Antibody Fv variants against a DUF6011 domain-containing protein

The target, a DUF6011 domain-containing protein from Actinomycetes: MQDTTNEQSRCLHCHRVLRSAKSIALGYGPTCARKIRNAAVDTADYATHQIASARELIEDGAIVPLRSVVFIAVSTDGTETYKTAPTACSCPAGVKGSRCYHQLAARMLLAA

The starting antibody Fv: VH: QVQLQESGPGLVKPSQTLSLTCSFSGMSSITFPRLVGWIRQPSGKGLEWLAYIVWNDRTWYNPSLKSRLTISKDTSKNQVSLKITSVTAADTAVYFCARVLVNYIPYWGQGTLVTVSS VL: DIQMTQSTSSLSASVGDRVTITCRASQRIDDELAWYQQKPGKAVKLLIHYADWLKLGVPSRFSGSGSGTDYTLTISSLQQEDFATYFCQQDVDDRMTFGQGTKLEIK

The site is largely helical. Target Ala21, Ile24, Ala25 and Leu26 offer a nonpolar surface to the heavy chain, while target Lys22 meets both antibody chains. Target Glu59 and Asp60 form polar contacts, and target Arg37 and Arg55 lie against light CDR2. Antibody residues are labelled heavy or light and numbered sequentially along each chain. Every structure and outcome here is predicted, and none rests on a binding measurement.

The first design, heavy R34Y, ranks worse than the start. The CDR1 arginine only grazes target Asp60, and the tyrosine variant has no reliable pose. A positive charge may suit this acidic neighbourhood, though so faint a contact explains little.

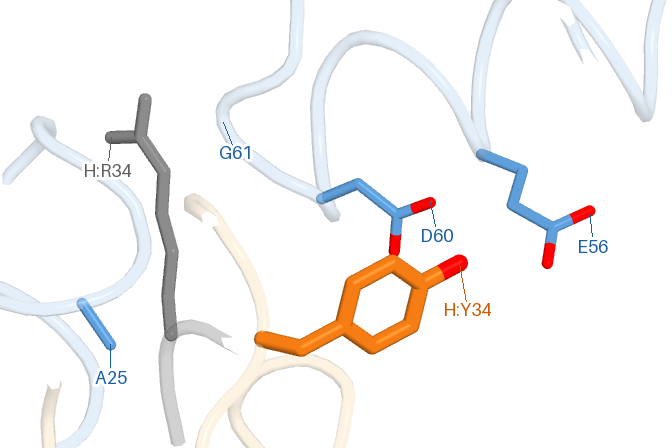
Heavy R34Y is laid onto the earlier pose, with the old side chain gray, the new one orange, and target Ala25, Glu56, Asp60 and Gly61 blue. The close-ups each come from a single predicted structure, whose polar contacts are dashed; the discussion ignores those that don't recur across predictions.

Heavy W60R is predicted to diminish binding. The CDR2 tryptophan rests on target Ala21, whereas the arginine variant cannot be placed with confidence. A flexible, charged chain is probably a poor substitute for a broad ring over alanine.

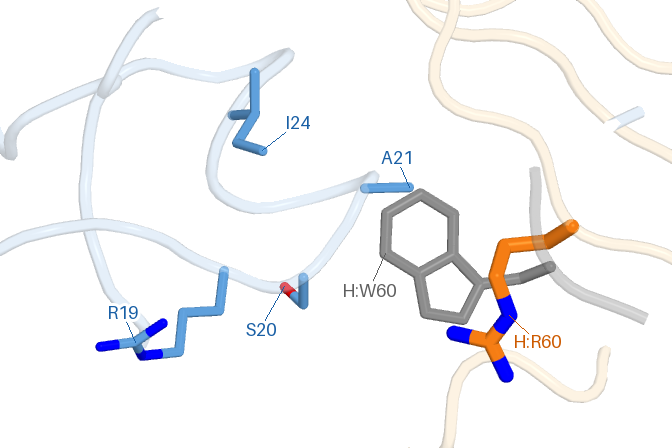
Heavy W60R is shown with target Arg19, Ser20, Ala21 and Ile24.

Light D91Q scores below the start. This CDR3 aspartate holds target Lys22 through packing, a backbone hydrogen bond and a salt bridge. The new pose is uncertain, but neutral glutamine cannot supply the charge pairing, which may account for the drop.

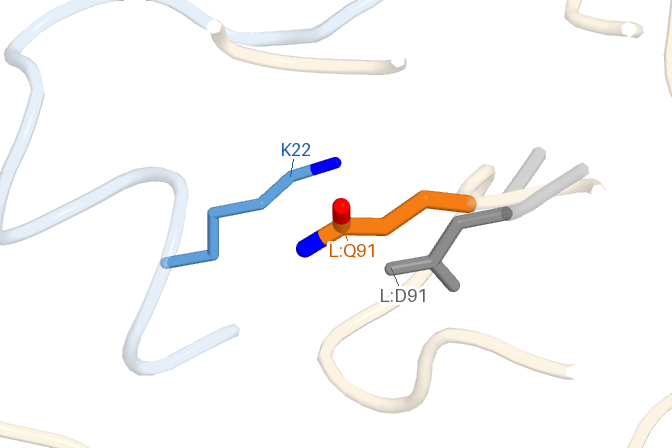
Light D91Q appears beside target Lys22.

With heavy L35E, the modelled interface deteriorates. Leucine lies against target Lys22, and although glutamate could in principle pair with lysine, no dependable pose emerges. The position seems to need nonpolar packing more than an opposite charge.

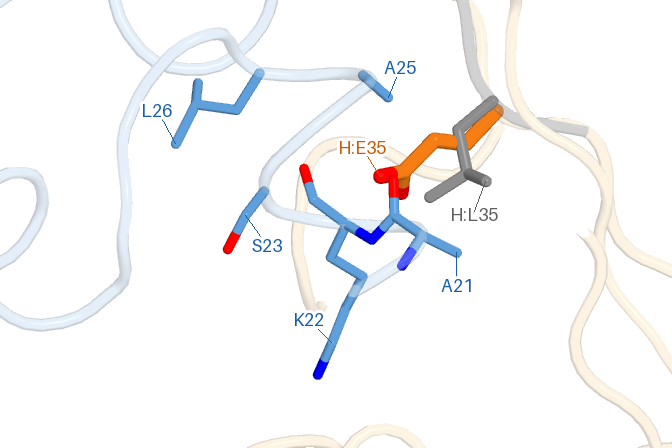
Heavy L35E is overlaid on the earlier pose near target Ala21, Lys22, Ala25 and Leu26.

A design combining heavy N56L and R58W ranks worse. Heavy Asn56 has no lasting target contact, while heavy Arg58 leans on target Ile24. The more hydrophobic pair leaves the pose unresolved, and neither swap can be blamed individually.

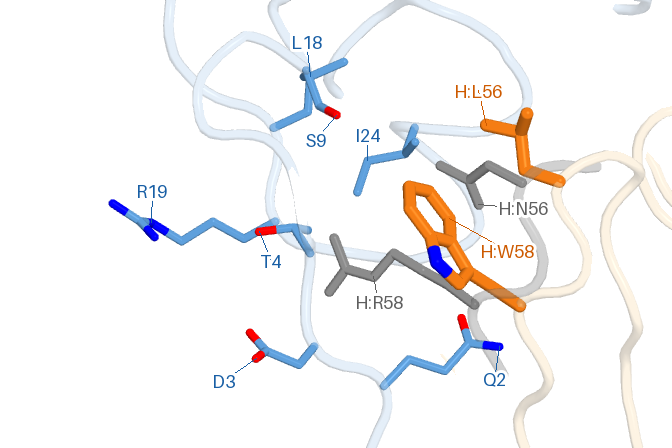
Heavy N56L and R58W are drawn with target residues including Ser9, Leu18, Arg19 and Ile24.

Light D91E is expected to reduce affinity. Glutamate keeps the charge that aspartate presents to target Lys22, yet gives no trustworthy pose. Both glutamate and glutamine are a carbon longer than aspartate, so side-chain length plausibly matters here.

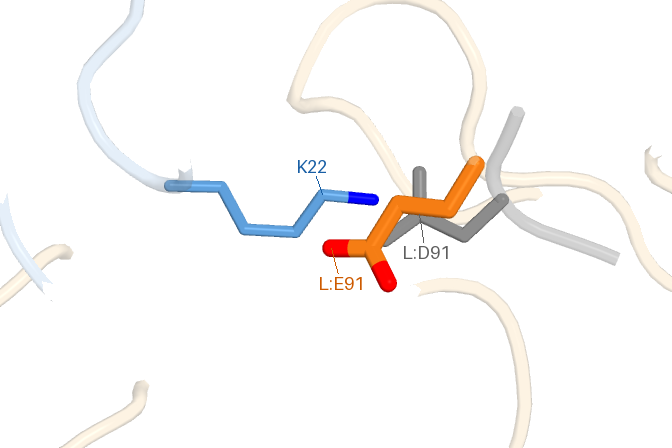
Light D91E is shown next to target Lys22.

Heavy W55Y scores above the start and becomes the running best. Tryptophan only brushes target Ala25, whereas tyrosine sits against both target Ile24 and Ala25. The pose shifts, and heavy Arg34 gains a hydrogen bond to the backbone of target Ala25. The smaller ring may let the antibody settle more closely on this helix.

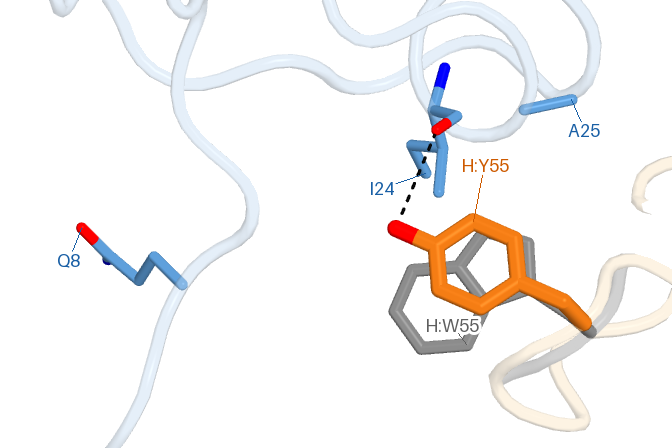
Heavy W55Y appears with target Gln8, Ile24 and Ala25.

Light W53K ranks worse than the running best. Tryptophan lies against target Arg37 and Arg55, but lysine finds no steady partner. The pose moves, drawing heavy Leu35 off target Lys22 and Ala25, while heavy Arg34 trades its bond to target Ala25 for contacts with target Asp60, Val74 and Tyr101. Repulsion between lysine and the two target arginines is a possible cause.

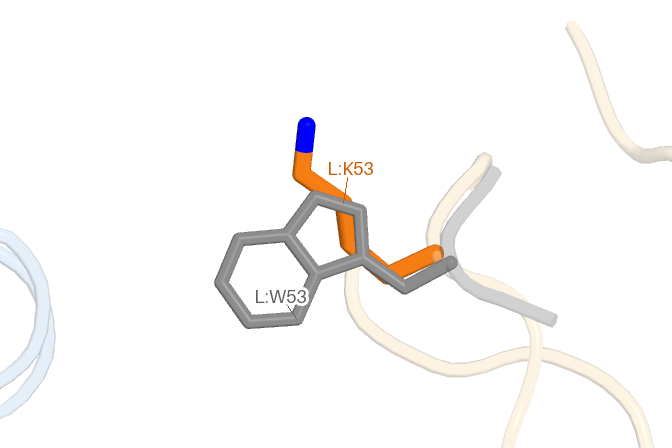
Light W53K is shown with the old binder laid onto the new pose and no target residue near enough to draw.

Heavy N103E is predicted to diminish binding sharply. The CDR3 asparagine touches target Lys22 and hydrogen-bonds to it, while the glutamate variant has no reliable placement. Light Asp91 and Asp94 already flank that lysine, so another acid may crowd like charges together.

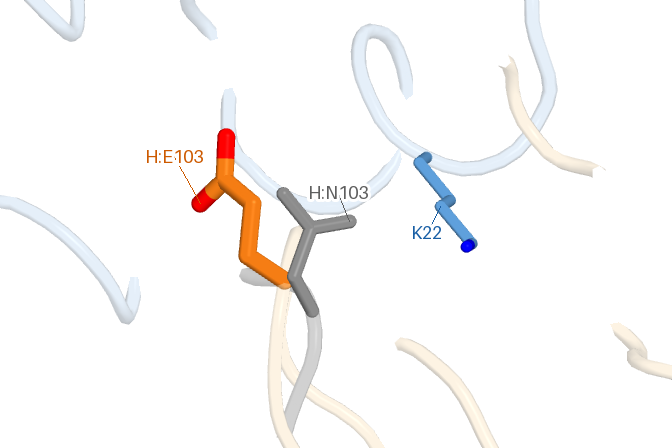
Heavy N103E is drawn beside target Lys22.

Light D94K scores far below the running best. The aspartate contacts target Ser20 and Ala21, hydrogen-bonds to the latter's backbone and forms a salt bridge with target Lys22. The variant's pose is uncertain, but reversing the charge probably turns attraction into repulsion.

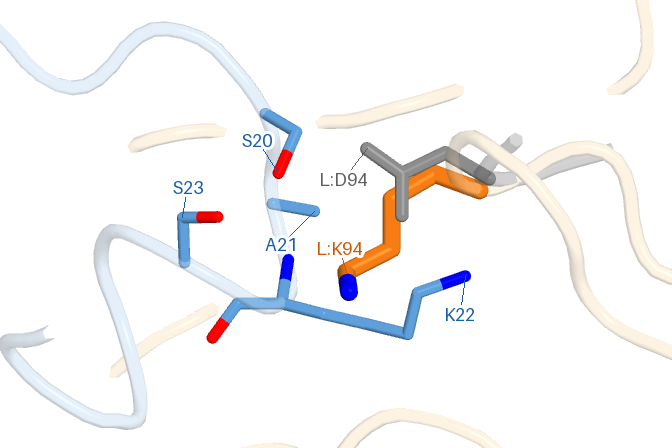
Light D94K is laid onto the earlier pose beside target Ser20, Ala21, Lys22 and Ser23.

With heavy S28H and I30L together, the modelled interface improves greatly, and both swaps are carried forward. Neither original residue keeps steady contact with the target. Heavy His28 now meets target Thr79, and heavy Leu30 covers target Gly78 and Thr79. Elsewhere, heavy Leu101 gains packing against target Glu59, as does heavy Tyr107 against target Glu56. Extending the interface onto a target loop probably helps, though the share of each swap is unknown.

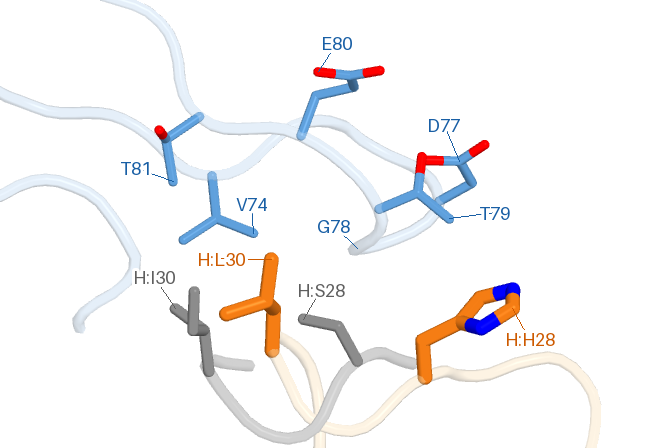
Heavy S28H and I30L are shown with target Val74 and the stretch from Asp77 to Thr81.

Light Y50F is expected to reduce affinity substantially. Phenylalanine preserves the packing against target Arg37 but loses both the hydrogen bond and the packing with target Glu59. Heavy Leu101 also parts from target Glu56. Since the swap removes only a hydroxyl, that group's bond to the target carboxylate appears important.

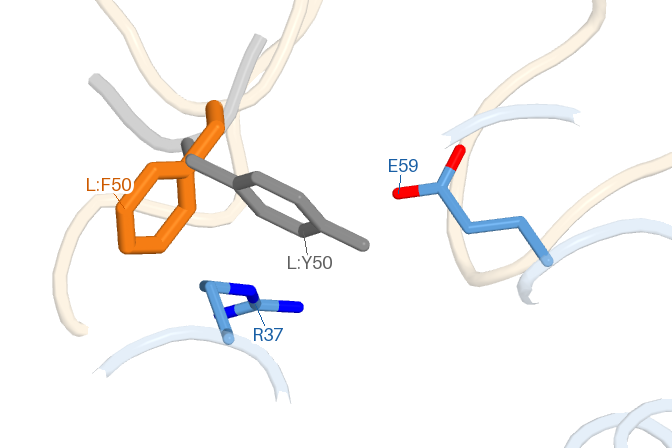
Light Y50F appears with target Arg37 and Glu59.

Light Y50S ranks far worse. Serine holds neither target Arg37 nor Glu59. Light Trp53 also loses target Arg37, and heavy Tyr107 loses target Glu56. A hydroxyl alone seems insufficient without the reach and surface of the tyrosine ring.

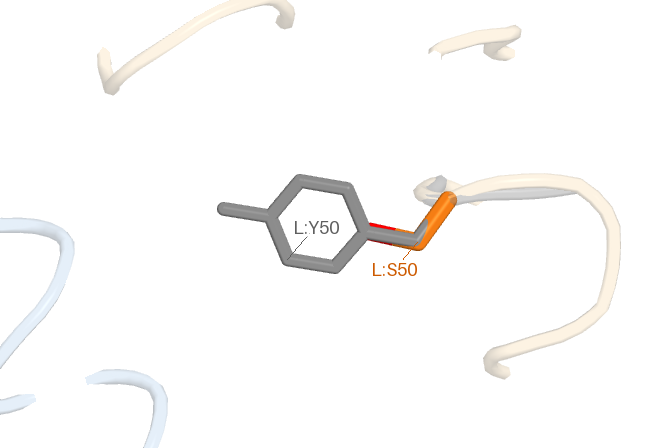
Light Y50S is shown with the old binder overlaid on the new pose and no target residue in drawing range.

Heavy P106R is predicted to boost binding and joins the running best. Proline makes no stable target contact, whereas arginine reaches from CDR3 to form a salt bridge with target Glu56. Heavy Tyr107 gives up its packing on that glutamate, but the charge pair apparently outweighs the loss.

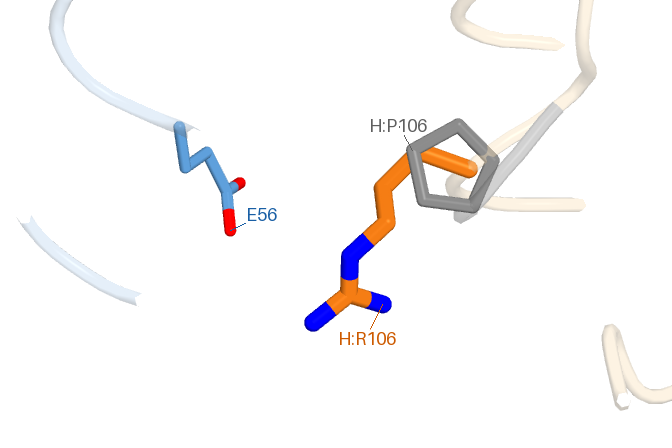
Heavy P106R is drawn with target Glu56.

Light W53N scores about level with the running best and is not retained. The ring's contacts with target Arg37 and Arg55 vanish, as do those of heavy Asn103 with target Lys22, light Asp30 with target Arg34, and light Glu32 with target Arg37. Heavy Asn56 gains a hydrogen bond to target Ser9. These changes do not readily explain the tie. It does suggest that lysine's earlier penalty came from its charge more than from the missing ring, although the two backgrounds differ.

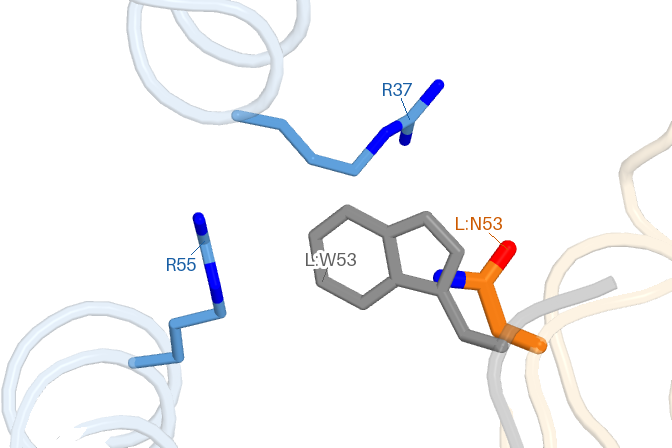
Light W53N appears beside target Arg37 and Arg55.

When heavy Y55I is paired with light Y50E, the modelled interface deteriorates markedly. Isoleucine loses the tyrosine's hold on target Ile24 and Ala25. The new glutamate forms salt bridges with target Arg37 and Arg55, but puts a like charge near target Glu59 in place of a hydrogen bond. Heavy CDR1 gains contacts around target Gly78, while losses elsewhere include heavy Trp60 on target Ile24 and heavy Val102 on target Glu59. Lost packing and repulsion may both contribute, and this design cannot separate them.

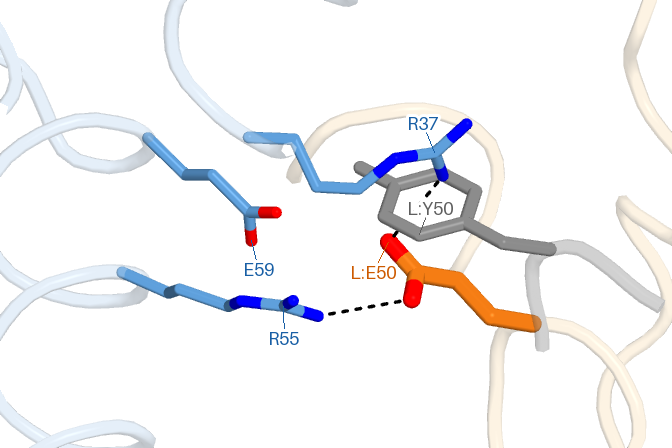
Light Y50E is shown with target Arg37, Arg55 and Glu59.

Light V92T ranks about the same, leaving the running best unchanged. Valine and the similarly shaped threonine both only skim target Lys22, which may explain the tolerance. A hydrogen bond appears between heavy Asn56 and target Ser9, without evident benefit.

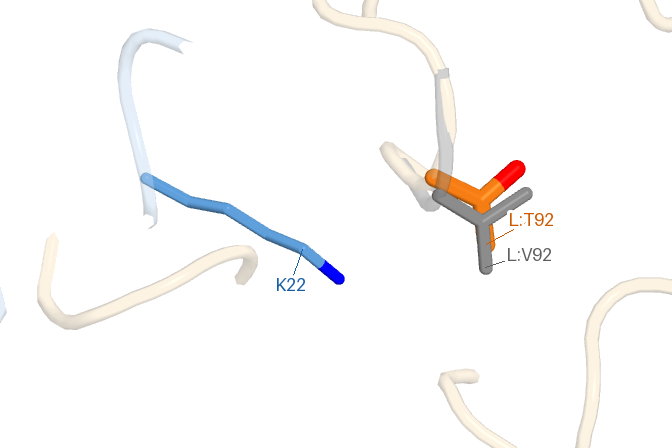
Light V92T is drawn near target Lys22.

The best design overall carries heavy S28H, I30L, W55Y and P106R with an unchanged light chain. It ranks far better than the start, and its interface is predicted with confidence.

Its sequence: VH: QVQLQESGPGLVKPSQTLSLTCSFSGMHSLTFPRLVGWIRQPSGKGLEWLAYIVYNDRTWYNPSLKSRLTISKDTSKNQVSLKITSVTAADTAVYFCARVLVNYIRYWGQGTLVTVSS VL: DIQMTQSTSSLSASVGDRVTITCRASQRIDDELAWYQQKPGKAVKLLIHYADWLKLGVPSRFSGSGSGTDYTLTISSLQQEDFATYFCQQDVDDRMTFGQGTKLEIK

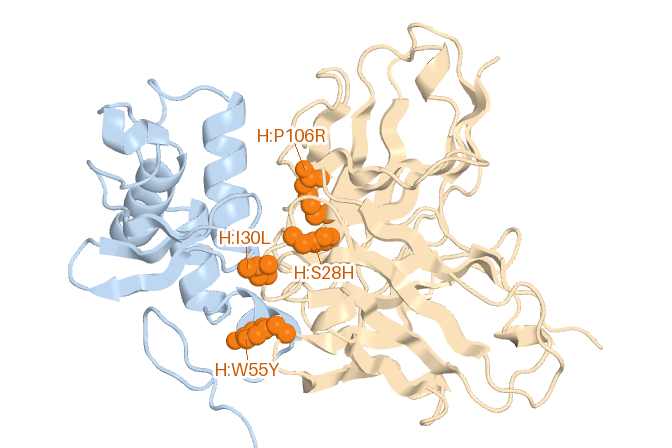
The final complex has the target in pale blue, the binder in pale orange and the side chains that differ from the start as orange spheres.

The predictions favor a binder that covers target Ala21, Ile24, Ala25 and Leu26 with nonpolar and aromatic side chains, notably heavy Leu35, Tyr55, Trp60 and Val102, with heavy Arg34 bonding to the backbone alongside. Around target Lys22, they favor short acids at light 91 and 94 and a neutral asparagine at heavy 103. The target's acidic patch calls for arginines and tyrosine hydroxyls: heavy Arg106 and Arg99 pair with target Glu56 and Asp60, while light Tyr50 and heavy Tyr104 hydrogen-bond to target Glu59. Heavy His28 and Leu30 are favored as a pair, with the leucine reaching target Gly78 in the final model.

Light 53 tolerates asparagine, and light 92 tolerates threonine. The predictions argue against glutamate at heavy 35 or 103, arginine at heavy 60, tyrosine at heavy 34, a longer side chain at light 91, lysine at light 53 or 94, and removing either the ring or the hydroxyl of light Tyr50.